# A nanobody against metallo-beta-lactamase domain-containing protein 1

An arginine ringed by the binder's acidic side chains is the most distinctive residue of this site. It sits on a helix of the target, metallo-beta-lactamase domain-containing protein 1 from Amniota, near a patch of leucines and prolines. The binder is a nanobody of 124 residues. All structures and binding effects described here come from computational prediction, not from experiments at the bench.

Target sequence: MSLPRPPPPPPSRPVHTAPLGLSRIPGAPYAVEVLQEGYSRALPDGSTQADGSVTLLRGPRLTLVDTGGALGAGAAAGAAGSPGGAPGDISHVVCTHGHSDHAGNLNLFPGATLLVGFDLSQGEGLYLPHGLGSGAPYPIDPGHVEVLPTPGHTAAHTSVLVRGTALGTVLVAGDLFEREGDEGAWQALSEDPARQERSRRQALALADVVIPGHGPPFRVLRVGGAPSGAGSSQGQPVGGGDTSHP

Starting nanobody: QVQLVESGGGLVQPGGSLRLSCAASGFTLSNPNMAWFRQAPGKEREGVSWLLSSIGIKTYVDSVKDRFTISRHNANNTVYLQMNMLKPEDTAIYYCAAASKNLWDLEEDAFDYWGQGTQVTVSS

Numbering runs sequentially along each chain, with no antibody scheme applied. In the starting model, the binder's CDR3 places D105, E107 and D109 around that arginine, target R198, while binder W104 lies between the helix and a strand. CDR2 reaches across target P137, E146, R163 and L206. Each mutant is compared with the parent sequence, meaning the best design up to that point.

## CDR3, the G135 loop and the R198 helix

With L103→T, predicted affinity rises sharply. The binder's leucine rests against G135 and A136 in a target loop, whereas threonine touches only G135, and the nanobody settles into a different pose. Fewer contacts do not explain a gain, but this loop offers little side-chain surface to bury a leucine, so a small polar residue may suit it better. This mutant becomes the parent sequence.

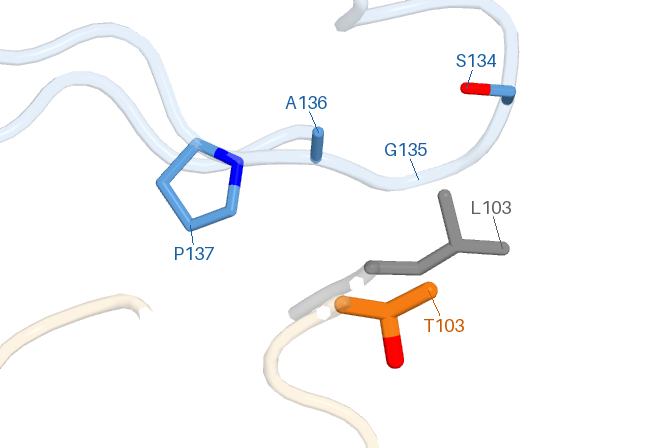
L103→T beside target S134, G135, A136 and P137, with the old side chain in gray, the new one in orange and the target's residues in blue. Throughout, dashed lines are the polar contacts of just the one model drawn; only those that persist from model to model count as bonds in the text.

L106→R leaves computed binding about where it is. The binder's leucine only grazes Q202 and A205 on the target helix. Arginine lies against A205 and hydrogen-bonds to Q202 through its backbone, and binder E107 also gains a hydrogen bond to Q202. However, the pose moves and binder T59 loses its bond to the A205 backbone. These gains and losses may cancel, and leucine stays.

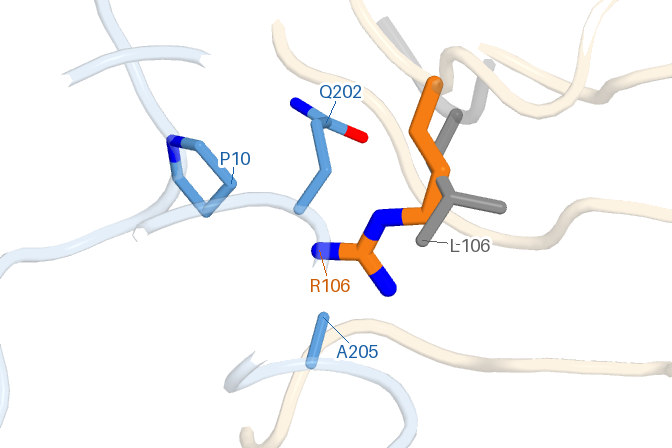
L106→R with target P10, Q202 and A205.

The predicted effect of T103→V is strongly negative. Valine touches target G135 just as threonine does, and the shifted pose even adds a hydrogen bond from the backbone of binder W104 to target Q202. The two side chains have nearly the same shape, with a methyl replacing the hydroxyl. Since both leucine and valine fare much worse than threonine, polarity probably matters here, although the hydroxyl has no evident partner on the target. Threonine is kept.

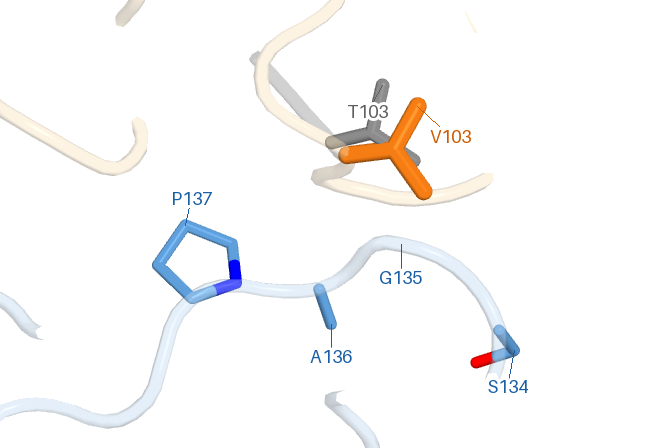
T103→V next to the target loop from S134 to P137.

Computed binding goes down with N102→F. Both the old and the new CDR3 side chain make only glancing contact with target A136 and P137, so the ring finds little to bury itself against. As the pose adjusts, binder K65 meets target R222 and binder L106 meets target Q202. The contacts give no clear reason for the loss, and the change is dropped.

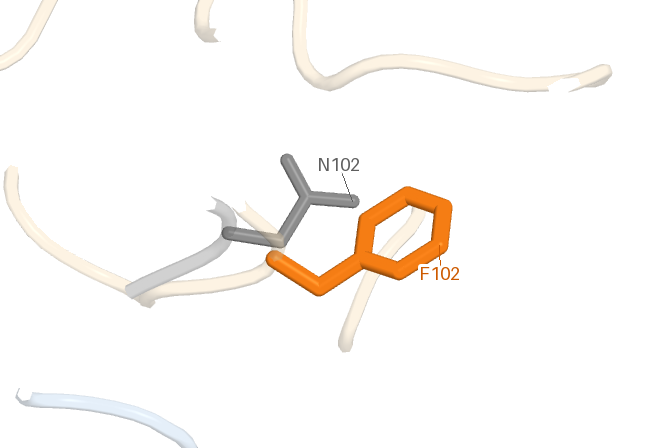
N102→F, with no target residue near enough to be drawn.

D109→Q lowers predicted affinity. The binder's aspartate forms a salt bridge with target R198, while neutral glutamine holds no lasting contact with the target. The pose shifts, binder D105 loses its packing against target Q202, and a new backbone hydrogen bond from binder W104 to Q202 does not make up the difference. The negative charge at 109 appears useful even with other acids nearby, so it remains.

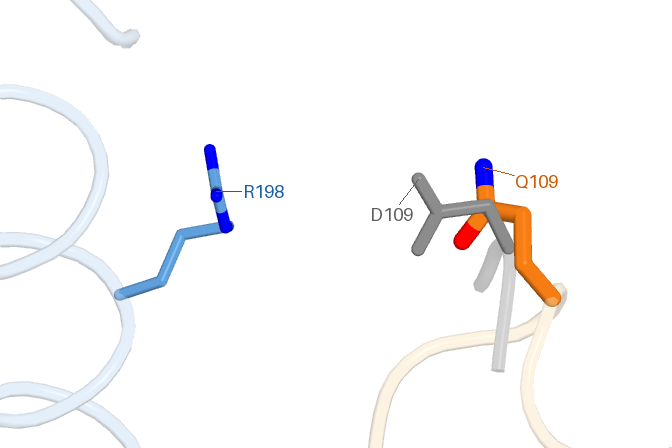
D109→Q with target R198.

## CDR2 beside E146 and R163

For L51→Q/I55→T, the predicted effect is negative. Binder position 51 has no stable target contact with either side chain. At 55, threonine keeps the isoleucine's contacts with target P137 and E146 and its backbone hydrogen bond to R163, though the pose differs. Both changes replace a hydrophobic residue with a polar one, and this mutant cannot show which is responsible. Neither is carried forward.

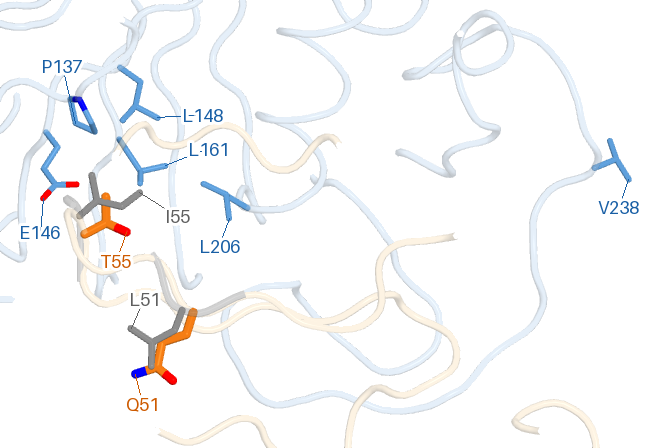
L51→Q/I55→T with target P137, E146, L148, L161, L206 and V238.

G56→R/I57→M raises predicted affinity. Binder position 56 keeps its backbone hydrogen bond to target R163, and the new arginine also reaches G143 in a target loop. Methionine at 57 lies against target R163 and L206, as isoleucine does before it. The added contact at 56 could help, as could a flexible methionine fitting the shifted pose, but the credit belongs to the pair. Both changes enter the parent sequence.

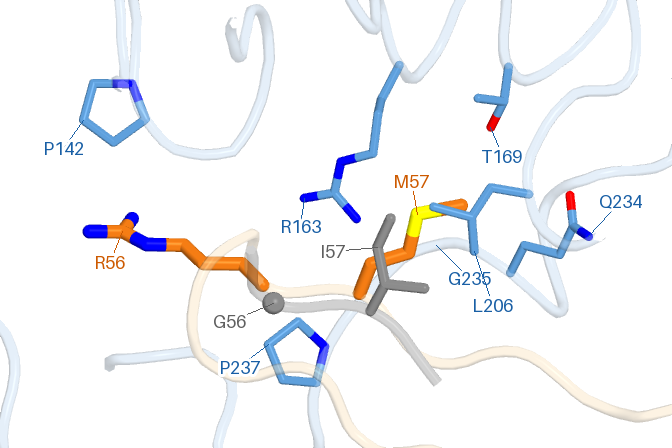
G56→R/I57→M among target residues including P142, R163, L206 and P237.

Computed binding goes down steeply with I55→N. The binder's isoleucine sits against target P137 and E146, and asparagine holds on to neither. The pose changes, and neighbouring binder S54 also comes away from P137. A nonpolar side chain can cover the proline ring and the carbon stem of the glutamate, a job for which a polar amide is probably ill suited. Isoleucine stays.

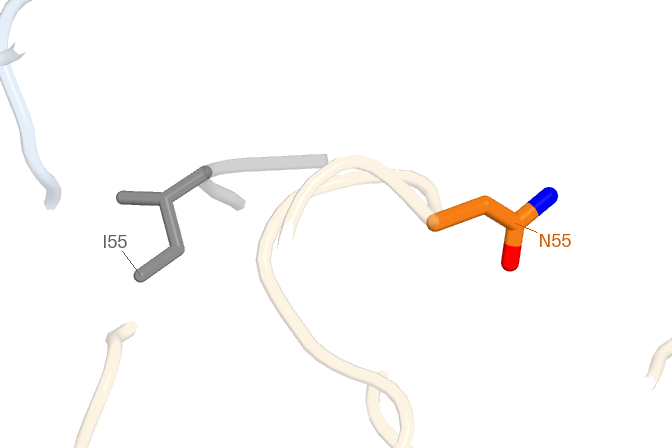
I55→N, with the old binder laid onto the new pose and no target residue close enough to be drawn.

R56→S makes no appreciable difference to predicted affinity. Serine gives up the contact with target G143 but, in a shifted pose, preserves the backbone hydrogen bond to R163. This suggests that neither the length nor the charge of the binder's arginine contributes much. With nothing gained, the parent sequence keeps R56.

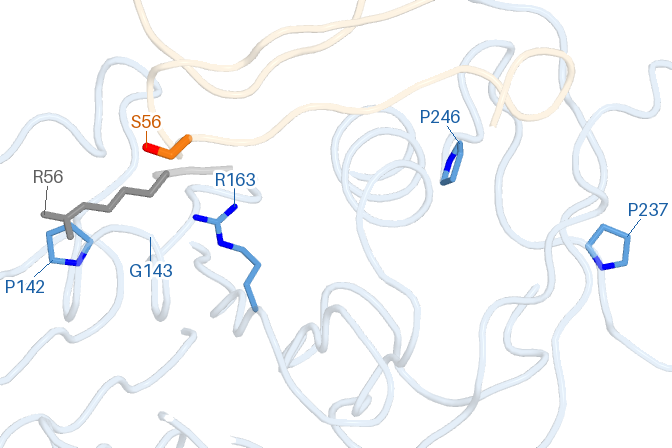
R56→S with target residues including P142, G143 and R163.

The predicted effect of L51→I is neutral. Neither side chain at this CDR2 position makes a persistent contact with the target, and the swap conserves size and hydrophobicity. The pose moves and binder T59 loses its hydrogen bond to the backbone of target A205, at no apparent net cost. Leucine is retained.

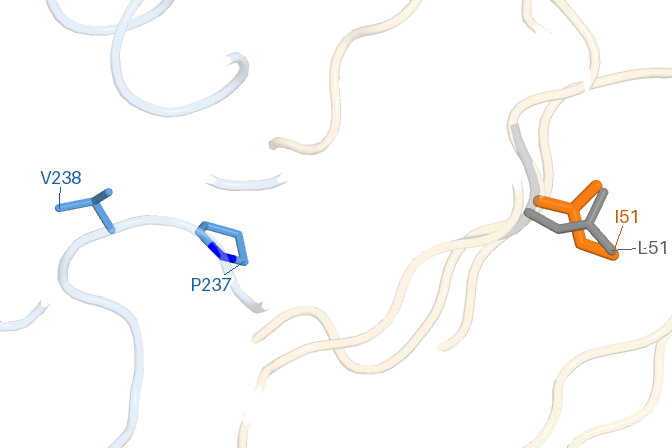
L51→I near target P237 and V238.

## CDR2 and the loops around P137 and P142

Predicted affinity falls with S54→F. The binder's serine and its replacement both lie against target P137, so the much larger ring gains no new partner. The nanobody repositions, bringing its L52 against target L206. Aromatic rings often stack well on proline, and the contacts do not explain why this one fares worse, although its bulk may disturb the seating of CDR2. The change is not kept.

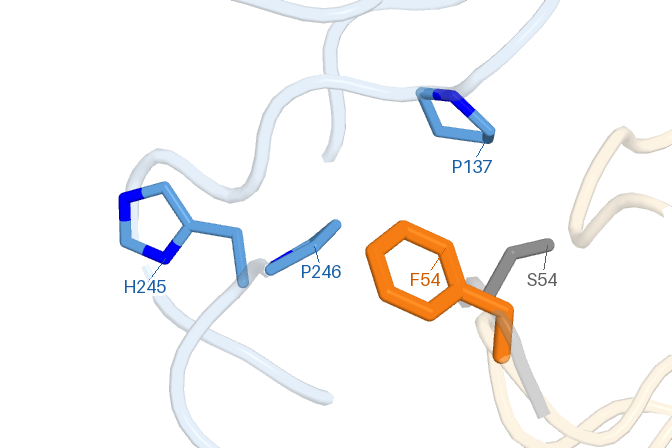
S54→F with target P137, H245 and P246.

With R56→Y, computed binding holds steady. Tyrosine covers target P142 as well as G143 and maintains the backbone hydrogen bond to R163, while binder I55 gains a contact with target L161. The extra packing brings no clear benefit, which fits a position where the backbone matters more than the side chain. The parent sequence is unchanged.

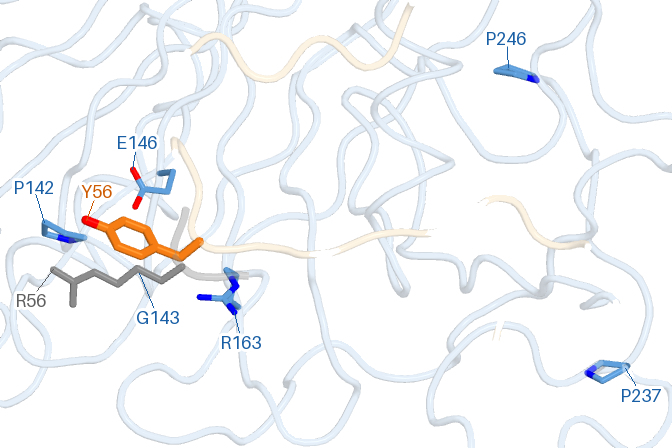
R56→Y with target residues including P142, G143, E146 and R163.

I55→T, made on its own, has a large negative predicted effect. Threonine still touches target P137 but loses E146, and the altered pose adds a backbone hydrogen bond from binder W104 to target Q202. Threonine keeps the branching of isoleucine but is shorter and more polar. Together with the asparagine result, this points to a need for hydrophobic bulk at 55. It also makes I55→T a plausible cause of the loss in L51→Q/I55→T, though that mutant has a different parent sequence. I55 remains.

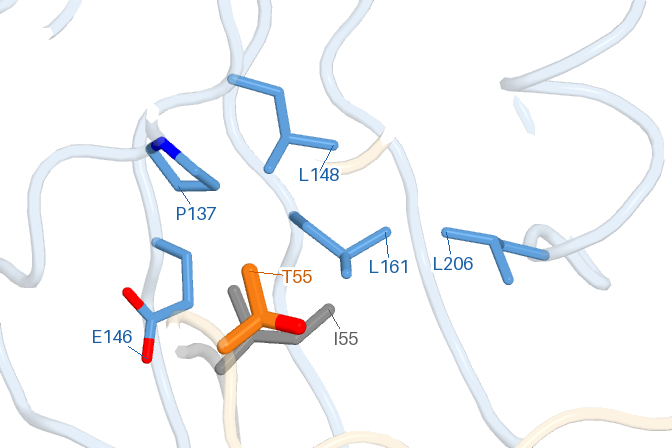
I55→T with target P137, E146, L148, L161 and L206.

Predicted affinity is essentially unchanged by R56→M. Methionine lies along target P142 and G143, and the backbone hydrogen bond to R163 survives a shift in pose. Arginine, serine, tyrosine and methionine thus perform alike at binder position 56. The earlier gain from G56→R/I57→M could come from M57 or simply from replacing glycine, and no mutant separates the two. Arginine stays in place.

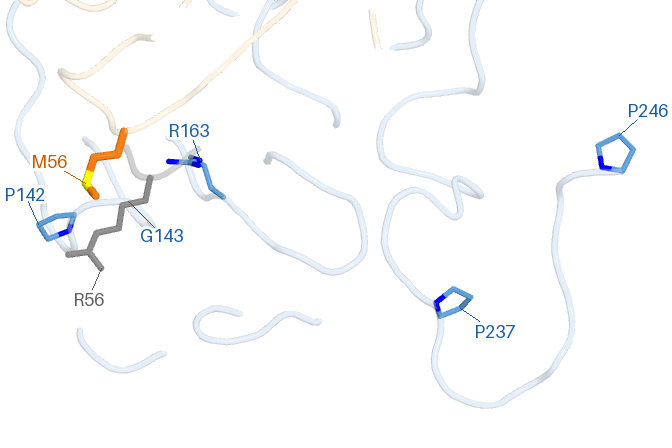
R56→M with target residues including P142, G143 and R163.

R56→S/K58→I moves computed binding neither up nor down to any real degree. Serine again loses target G143 and keeps the backbone bond to R163. Isoleucine at binder position 58 gives up the lysine's contact with target Q236, and the pose shifts. Because R56→S alone is also neutral, the Q236 contact seems dispensable. Neither change is adopted.

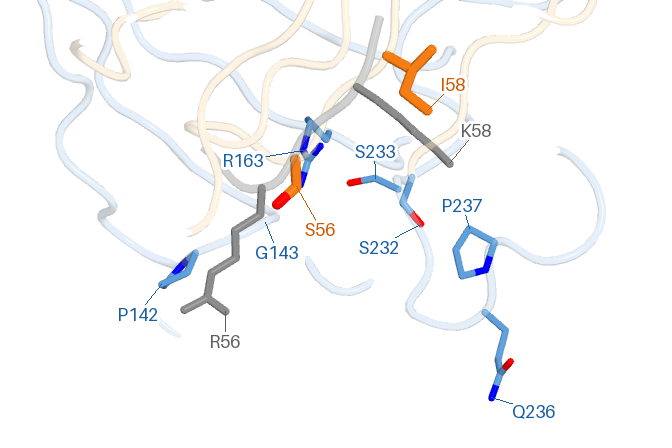
R56→S/K58→I with target residues including P142, G143, R163 and Q236.

## The helix at A205 and L206

T59→W sends predicted affinity far down. Threonine, in the binder's CDR2, hydrogen-bonds to the backbone of target A205 and nestles against L206. Tryptophan keeps L206 and reaches target Q234 but loses the hydrogen bond. Binder K65 also ceases to sit near the like-charged target R222, which should help if anything. Since L106→R and L51→I lose the same hydrogen bond without net harm, a poor fit of the bulky ring is probably part of the cause. Threonine is kept.

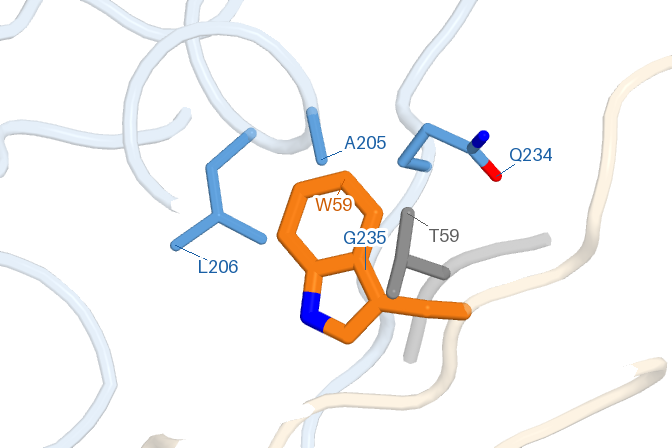
T59→W with target A205, L206, Q234 and G235.

## What the site asks of a binder

The best design overall carries G56→R/I57→M/L103→T. Its computed binding is far above that of the starting nanobody, and its interface is predicted with confidence.

Final nanobody: QVQLVESGGGLVQPGGSLRLSCAASGFTLSNPNMAWFRQAPGKEREGVSWLLSSIRMKTYVDSVKDRFTISRHNANNTVYLQMNMLKPEDTAIYYCAAASKNTWDLEEDAFDYWGQGTQVTVSS

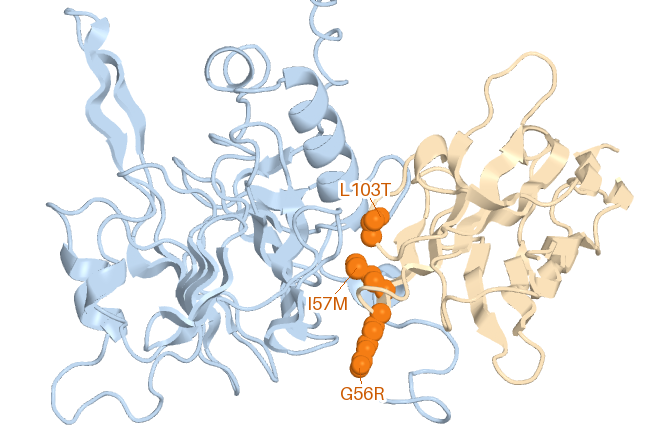
The whole final complex, with the target in pale blue, the binder in pale orange and the side chains that differ from the start as orange spheres.

In CDR3, the predictions favor a small polar threonine at 103 beside target G135, and an acid at 109 facing target R198. Binder D105 and E107 form salt bridges with target R198 and R201 respectively. Binder W104 lies among target P137, L148, P149, T150, Q202, A203 and L206 and hydrogen-bonds to the P149 backbone. These three binder residues look central, but none is changed in any mutant, so their value is inferred from contacts alone.

In CDR2, the predictions favor hydrophobic isoleucine at 55 against target P137 and E146, and compact threonine at 59 against target A205 and L206. Methionine at 57, lying on target R163 and L206, is supported only together with the replacement of G56. Position 56 accepts varied side chains, all of which keep its backbone bond to R163, and 58 and 106 also appear to have some latitude.

The changes to avoid, by these predictions, are leucine or valine at 103, smaller polar residues at 55, removal of the charge at 109, and large aromatic rings at 54, 59 or 102.